# Designing a nanobody against a DUF4258 domain-containing protein

The target is a bacterial DUF4258 domain-containing protein: MSDKAEPLHTIRALIEQKRYRIRIHAVQHMIKEGFTEDDIVSVMQSGRILENYHEEARCLILGYVTTAASSPTPLHVLCDHSNKDAVDIVTPYIPQKPWWRTETKRGRIQ

The starting nanobody, numbered sequentially along its chain, is: QVQLQESGGGLVQAGGSLRLSCAASGRTDSTIAMGWFRQAPGKEREFVATVILEDNNPVYADFVKGRFTLSRDNAKNMVYLQMNSLKPEDTAVYYCGALRIPDDEYLRGLKWYWGQGTQVTVSS

Computed backbone of the complex, before any changes:
């Protein structure tokens, strides 16, 4: 049986202990796009890995959050888990065209 | 704690200009962003313009479309919003906000602090 460490389990353990850092670039997205730190934490706790970048110790996590419009809104969170003491929230964002055709399918690179 | 005082609001005709000012005092250390939000009656507070103090690169809401300019005076802990080509739909209470982190080693637990707001009314 292949025994590969599931990074999501490690990431969630750190999140539960409040061992995470929100990078400055992430703050710009939060302000402009209207989602909160609690939204990011919710995605990290309950979302799933959409893309895993093994060599950089990064992964893109997909979850859904509730906005003022009350419809679930997809939220992507790029995180860096190379530091065993804390996970970095690198880039959270609401997936949009043209980069994403849907919240799970990439669009054309421009 | 941080205290924010807005000024510069008022009544102006459509097409006119106003300059809003925000003075920050008190606990101003650990502030990572400052900017402006607005709230019209019966609507949610919405983002207008902010700047991350470290990178000094303002970001604007799409509806601004180049009409507003955010600037800073770091020596005085002041943030300004120059509002040009004002429209009746810009009528709102404008709030200065400061985003601070708690006193710890992690960039987490971010909290917004708000001023009392300044009324901007644009007549047609």
């Amino acid at each position: 049986m292949s025994d590969k460490a599931e990074p999501l389990h490690t990431i969630r353990a750190l999140i539960e202990q409040k061992r995470y850092r929100i990078r400055i670039h992430a703050v710009q997205h939060m302000i402009k796009e209207g989602f909160t730190e609690d939204d990011i934490v919710s995605v990290m706790q309950s979302g799933r890995i959409l893309e895993n970048y093994h060599e950089e110790a990064r992964c893109l996590i997909l979850g859904y959050v509730t906005t003022a419009a009350s419809s679930p809104t997809p939220l992507h969170v790029l995180c860096d888990h190379s530091n065993k003491d804390a996970v970095d929230i690198v880039t959270p964002y609401i997936p949009q065209k043209p980069w994403w055709r849907t919240e799970t399918k990439r669009g054309r690179i421009q | 704690q941080v205290q924010l005082q807005e000024s510069g609001g008022g009544l102006v005709q459509a097409g006119g200009s106003l300059r809003l000012s925000c003075a920050a005092s008190g606990r101003t250390d650990s502030t990572i962003a400052m900017g402006w939000f607005r709230q019209a009656p019966g609507k949610e507070r919405e983002f207008v313009a902010t700047v991350i103090l470290e990178d000094n690169n303002p970001v604007y809401a799409d509806f601004v479309k180049g009409r507003f300019t955010l600037s800073r005076d770091n020596a005085k802990n002041m943030v300004y919003l120059q509002m040009n080509s004002l429209k009746p739909e810009d009528t709102a209470v404008y709030y200065c906000g400061a985003l601070r982190i708690p006193d710890d080693e992690y960039l987490r637990g971010l909290k917004w602090y708000w001023g009392q707001g300044t009324q901007v009314t644009v007549s047609s």

All structures here are predictions, and whether a substitution helps, harms or leaves binding alone is likewise computed rather than measured.

## CDR1 and the middle of CDR3

The first candidate makes the substitution Asp29→Phe in the nanobody's CDR1, where the aspartate has no lasting contact with the target. By the model, it is less likely to bind than the starting design, which remains the running best. No reliable bound arrangement emerges. The contacts do not explain this, though exchanging a small charged residue for an aromatic one may alter the loop's shape.

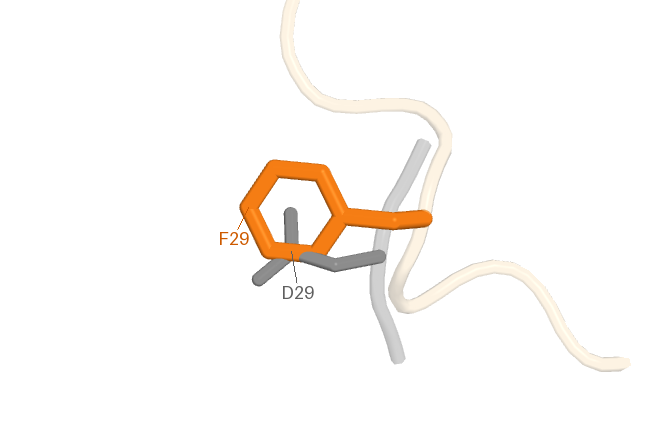
Asp29→Phe, with no target residue near enough to draw; in the close-ups, old side chains are gray, new ones orange and target residues blue. Here and below, any dashes link polar atoms that lie close in one sampled model; some don't hold up in repeat predictions, and the text doesn't count them.

Arg108→Gly removes a CDR3 side chain that hydrogen-bonds to the backbone of the target's Lys18 and lies against its Lys18 and Tyr20. The model makes this candidate less likely to bind and cannot place it with confidence, so the arginine stays. Glycine probably costs both the hydrogen bond and the packing, while also loosening the loop.

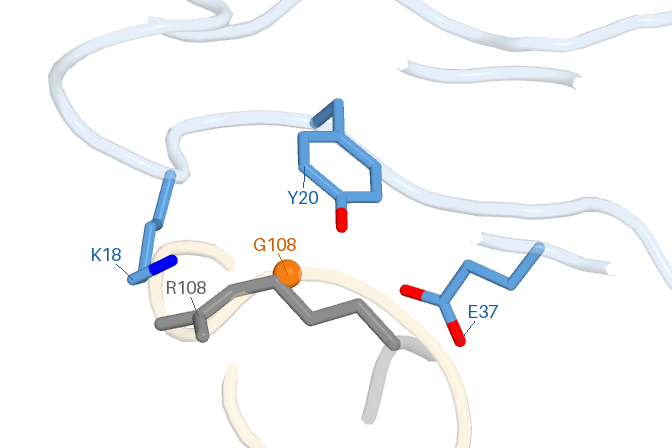
Arg108→Gly, shown with the target's Lys18, Tyr20 and Glu37.

In CDR1, Ile32→Val shortens a side chain that rests on Val27 of a target helix. The predicted chance of binding is about the same, and the running best keeps isoleucine. The valine only grazes the target's Ile24, which suggests that the contact with Val27 contributes little or that a similar branched residue can compensate.

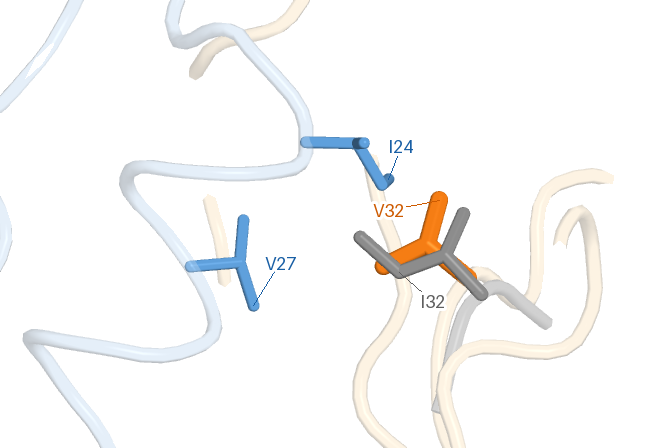
Ile32→Val, shown with the target's Ile24 and Val27.

The next candidate combines Tyr106→Asp, Gly109→Leu and Leu110→Val in CDR3. The original Tyr106 lies against the target's Arg21 and Ala86. The backbones of Gly109 and Leu110 hydrogen-bond to the target's Glu37, and the leucine side chain meets its Ile22 and Met30. This combination is far less likely to bind, by the model, and is dropped. It yields no dependable complex. Lost hydrophobic packing and crowding near Glu37 are both plausible causes, but the three substitutions cannot be separated here.

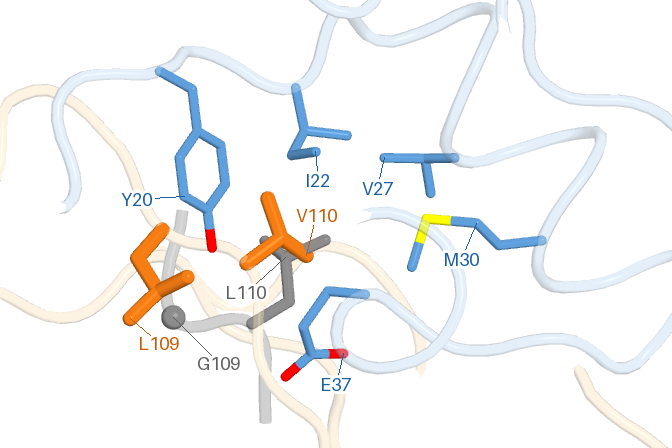
Leu110→Val and Gly109→Leu, shown with the target's Tyr20, Ile22, Val27, Met30 and Glu37.

Gly109→Thr changes only the glycine whose backbone bonds to the target's Glu37. The model again finds binding far less likely, with no trustworthy placement, and glycine is retained. Glycine needs little room and can adopt backbone angles that are difficult for other residues. Either property may be what lets the loop present its backbone to the glutamate.

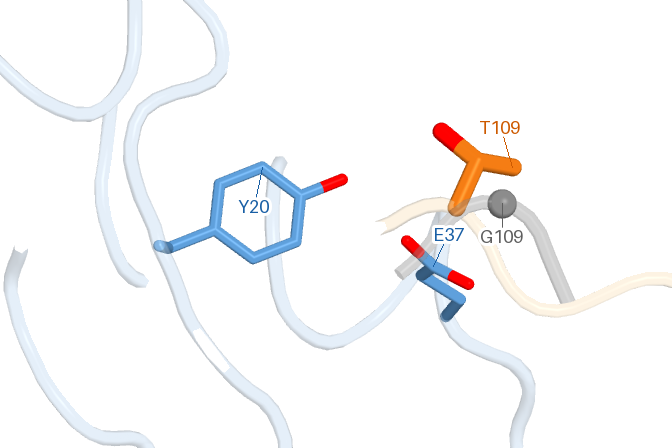
Gly109→Thr, shown with the target's Tyr20 and Glu37.

## The early part of CDR3 and the CDR2 loop

Pro102→Glu replaces a CDR3 proline that makes no consistent contact with the target. This candidate is more likely to bind, by the model, and becomes the running best. The glutamate makes no such contact either, so any explanation is indirect. Removing the proline's ring may let the loop settle more easily, or the negative charge may suit a target surface rich in lysine and arginine.

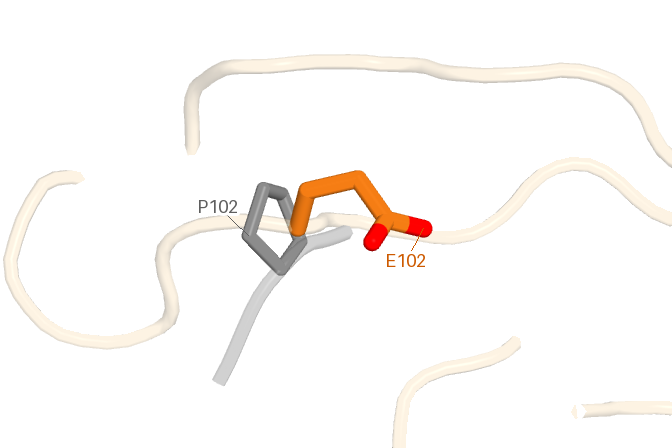
Pro102→Glu, with no target residue near enough to draw.

With Glu102 in place, the nanobody's Tyr106 lies against the target's Arg19 and Ala86, and the next substitution is Tyr106→Thr. The modelled likelihood of binding falls, so tyrosine stays. The threonine touches the target's Arg21 and forms a main-chain hydrogen bond with its Ile22. These contacts apparently do not make up for the broad surface of an aromatic ring.

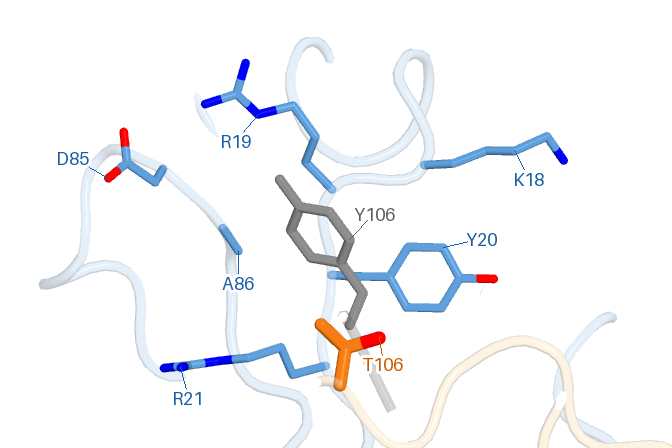
Tyr106→Thr, shown with the target's Arg19, Arg21, Ala86 and neighboring residues.

Pro58→Leu alters a CDR2 residue with no persistent target contact. The model rates the candidate more likely to bind, and Leu58 joins Glu102 in the running best. Leucine does not engage the target itself, but its neighbors shift: the nanobody's Asn57 gains a hydrogen bond to the target's Gln28, while the nanobody's Ile52 loses contact with Val27 and Gln28. Freeing the backbone from proline may allow CDR2 to sit more favorably on the helix.

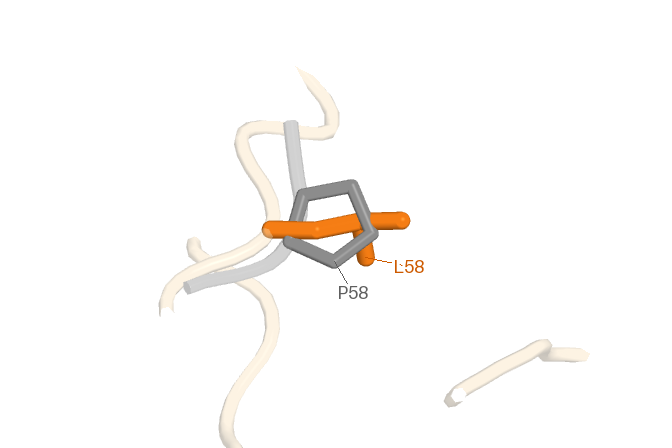
Pro58→Leu, with no target residue near enough to draw.

Tyr106→Thr is now tried on this new background, where the tyrosine still meets the target's Arg19 and Ala86. Once more the candidate is less likely to bind, by the model, and is set aside. This time threonine merely brushes the target's Tyr20, Arg21 and Ile22. The same result on two backgrounds supports the inference that the larger ring fills this site better.

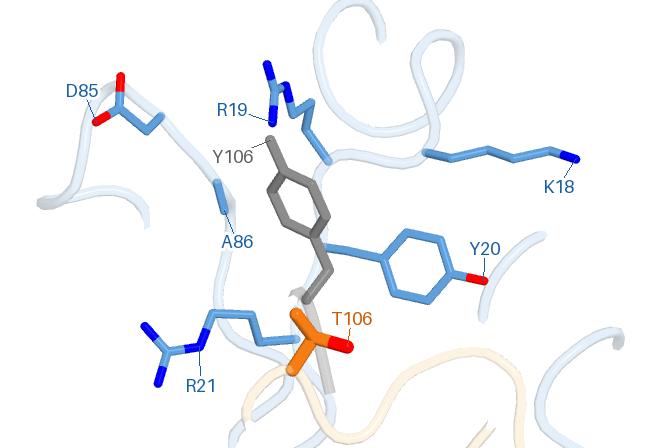
Tyr106→Thr on the Leu58 background, shown with the target's Arg19, Tyr20, Arg21, Ala86 and neighboring residues.

Asn56→Gly strips the side chain from a CDR2 residue that has no regular contact with the target. Binding is predicted to be about as likely as before, and the running best is unchanged. Glycine also stays clear of the target, although the nanobody's Ile52 regains its contact with the target's Gln28. The asparagine side chain seems dispensable.

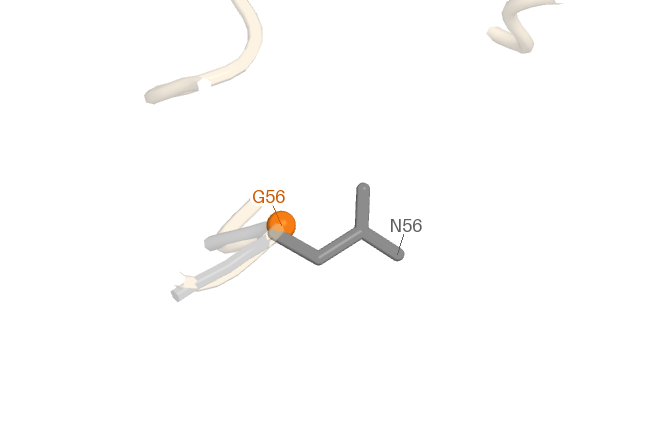
Asn56→Gly, with no target residue near enough to draw.

Leu53→Trp enlarges another CDR2 residue that does not engage the target. By the model, the candidate is neither more nor less likely to bind, so leucine is kept. Tryptophan finds no lasting partner on the target, and its extra bulk probably falls outside the interface.

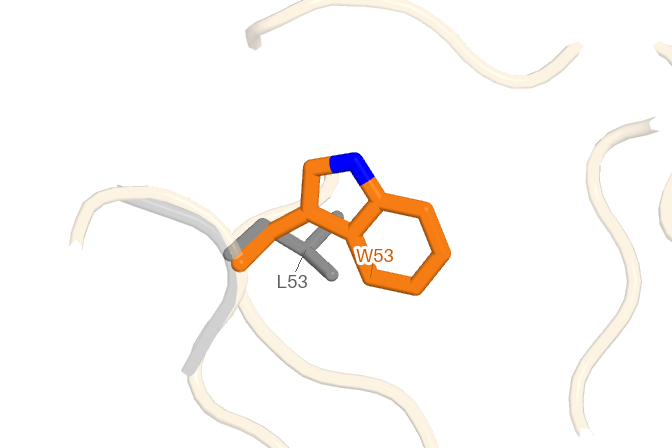
Leu53→Trp, with no target residue near enough to draw.

## Around the target's Ile31, Val27 and Glu37

Ala33→Phe, Arg108→Asn and Gly109→Phe are made together. The nanobody's Ala33, in CDR1, lightly touches the target's Ile31. Its Arg108 holds the target's Lys18 and Tyr20, and the Gly109 backbone bonds to the target's Glu37. The model judges this candidate far less likely to bind, and none of the substitutions is kept. No convincing complex is predicted. The result agrees with the single substitutions at positions 108 and 109, and so says little about Phe33 itself.

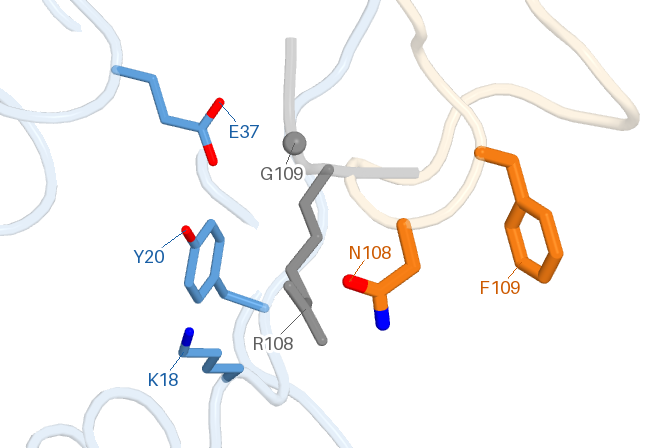
Arg108→Asn and Gly109→Phe, shown with the target's Lys18, Tyr20 and Glu37.

Another candidate carries Thr50→Leu, Asn57→Tyr and Trp112→Leu. The nanobody's Thr50 in CDR2 and Trp112 in CDR3 both press against the target's Ile31, while Asn57 hydrogen-bonds to its Gln28. Predicted binding becomes far less likely, and the running best stands. The model cannot settle on a docked arrangement. Reshaping the pocket around Ile31 while removing a polar partner for Gln28 may be too disruptive, though no single substitution can be blamed.

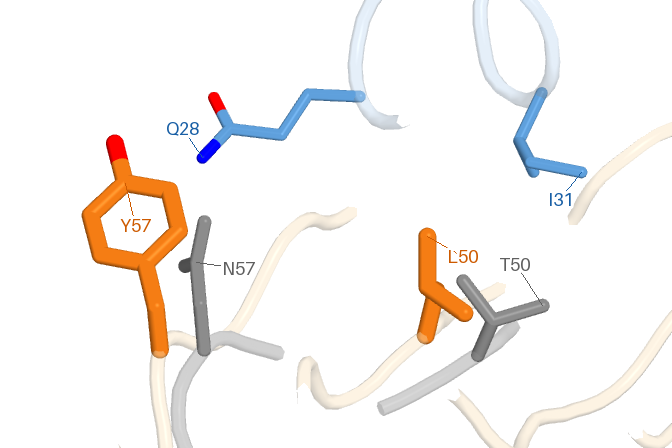
Thr50→Leu and Asn57→Tyr, shown with the target's Gln28 and Ile31.

Near the start of CDR3, Leu99→Trp replaces a residue that just reaches the target's Val27. The candidate is far less likely to bind, by the model, and leucine stays. Its position on the target is left uncertain. A light contact need not mean spare room: the large, rigid indole may collide with the target helix or displace nearby nanobody residues.

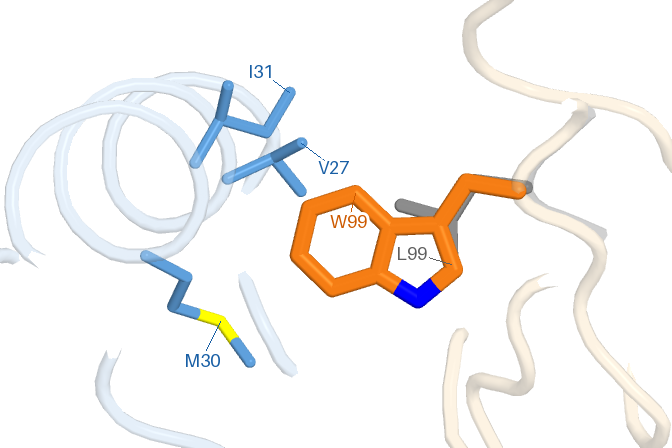
Leu99→Trp, shown with the target's Val27, Met30 and Ile31.

## CDR2 against the target helix

Ser30→Gly in CDR1 comes together with Asp55→Asn and Val59→Leu in CDR2. In the running best, neither Ser30 nor Asp55 holds a stable contact with the target, and Val59 rests on the target's Lys32. The model finds this candidate more likely to bind, and all three substitutions are carried forward.

Gly30 remains out of contact, Asn55 skims the target's Ile24 and Gln28, and Leu59 spans its Gln28, Ile31 and Lys32. Elsewhere, the nanobody's Ile52 regains the target's Gln28, its Ile32 loses the target's Ile24, and its Asp62 loses a salt bridge to the target's Lys32. Leucine's wider coverage of the helix is a plausible source of the gain, but the credit belongs to the three substitutions as a group.

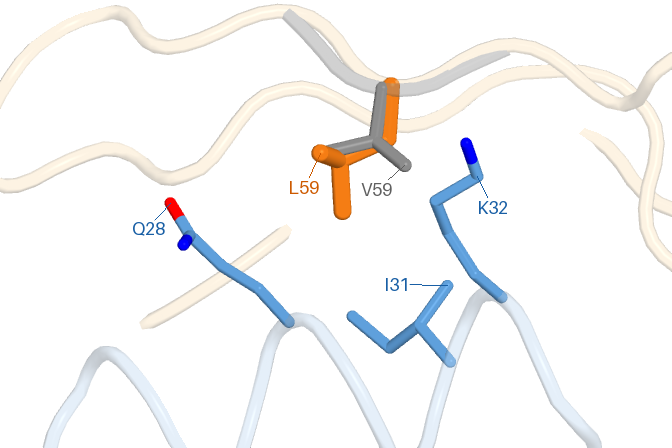
Val59→Leu, shown with the target's Gln28, Ile31 and Lys32.

Leu59→Asn puts a polar residue of similar size in place of the leucine lying across the target's Gln28, Ile31 and Lys32. By the model, binding is far less likely, so Leu59 is retained. Asparagine keeps only the contact with Lys32. The earlier valine also reached only that residue, so lost reach may not be the whole cause. An amide is probably a poor match for Ile31 and the nonpolar stems of the glutamine and lysine.

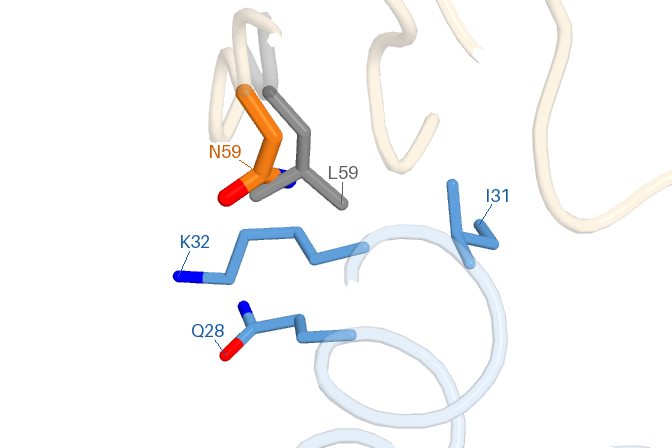
Leu59→Asn, shown with the target's Gln28, Ile31 and Lys32.

Ile52→Pro changes a CDR2 residue that sits against the target's Ile24 and Gln28. This candidate is predicted to be far less likely to bind and is discarded. Proline makes only a glancing contact with Gln28. The nanobody's Ile32 also loses the target's Val27, and Asn57 loses its hydrogen bond to Gln28. Because the losses extend beyond position 52, proline probably distorts the backbone as well as removing packing.

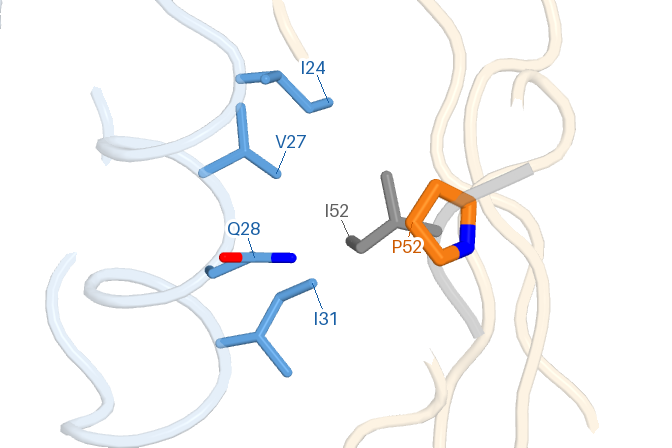
Ile52→Pro, shown with the target's Ile24, Val27, Gln28 and Ile31.

## What the target wants from a binder

The best design overall carries Ser30→Gly, Asp55→Asn, Pro58→Leu, Val59→Leu and Pro102→Glu. By the model, it is far more likely to bind than the starting nanobody, although its interface is predicted with only moderate confidence.

Its sequence is: QVQLQESGGGLVQAGGSLRLSCAASGRTDGTIAMGWFRQAPGKEREFVATVILENNNLLYADFVKGRFTLSRDNAKNMVYLQMNSLKPEDTAVYYCGALRIEDDEYLRGLKWYWGQGTQVTVSS

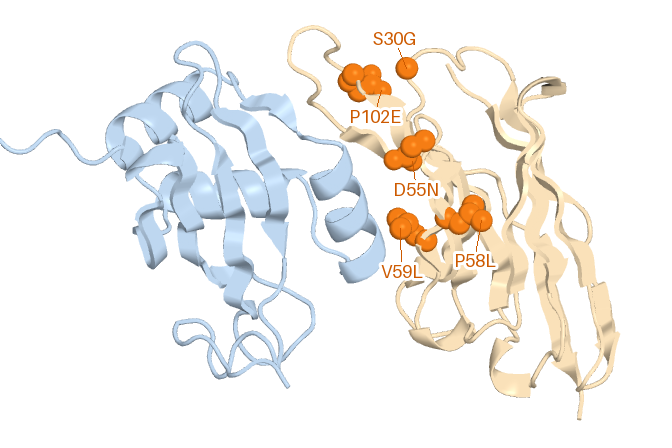
The final complex, with the target pale blue, the nanobody pale orange and the side chains that differ from the start shown as orange spheres.

The predictions favor a binder that grips two neighboring regions. The first is the target's strand at Tyr20–Ile22, together with Lys18 and Glu37. The nanobody's Leu107 pairs backbone to backbone with Ile22, the backbones of Gly109 and Leu110 bond to Glu37, and the Leu110 side chain covers Ile22 and Met30. The model prefers glycine at 109 and an aromatic ring at 106, against the target's Arg19 and Ala86. It also prefers arginine at 108, which reaches the target's Tyr20 and the Lys18 backbone despite lying near that lysine's like charge.

The second region is the target's helix from Ile24 to Lys32, where the predictions favor mostly nonpolar cover. The nanobody's framework residue Phe47, with Thr50, Leu59 and Trp112, surrounds Ile31. Its Ile52 meets Ile24 and Gln28, and Asn57 supplies a hydrogen bond to Gln28. Isoleucine and valine serve about equally at nanobody position 32.

Away from direct contact, the predictions favor leucine at 58 and glutamate at 102 over the original prolines, and they tolerate the changes tried at 53 and 56. They argue against adding a side chain at 109, shrinking 106 or 108, and placing tryptophan at 99, a polar amide at 59, proline at 52 or phenylalanine at 29.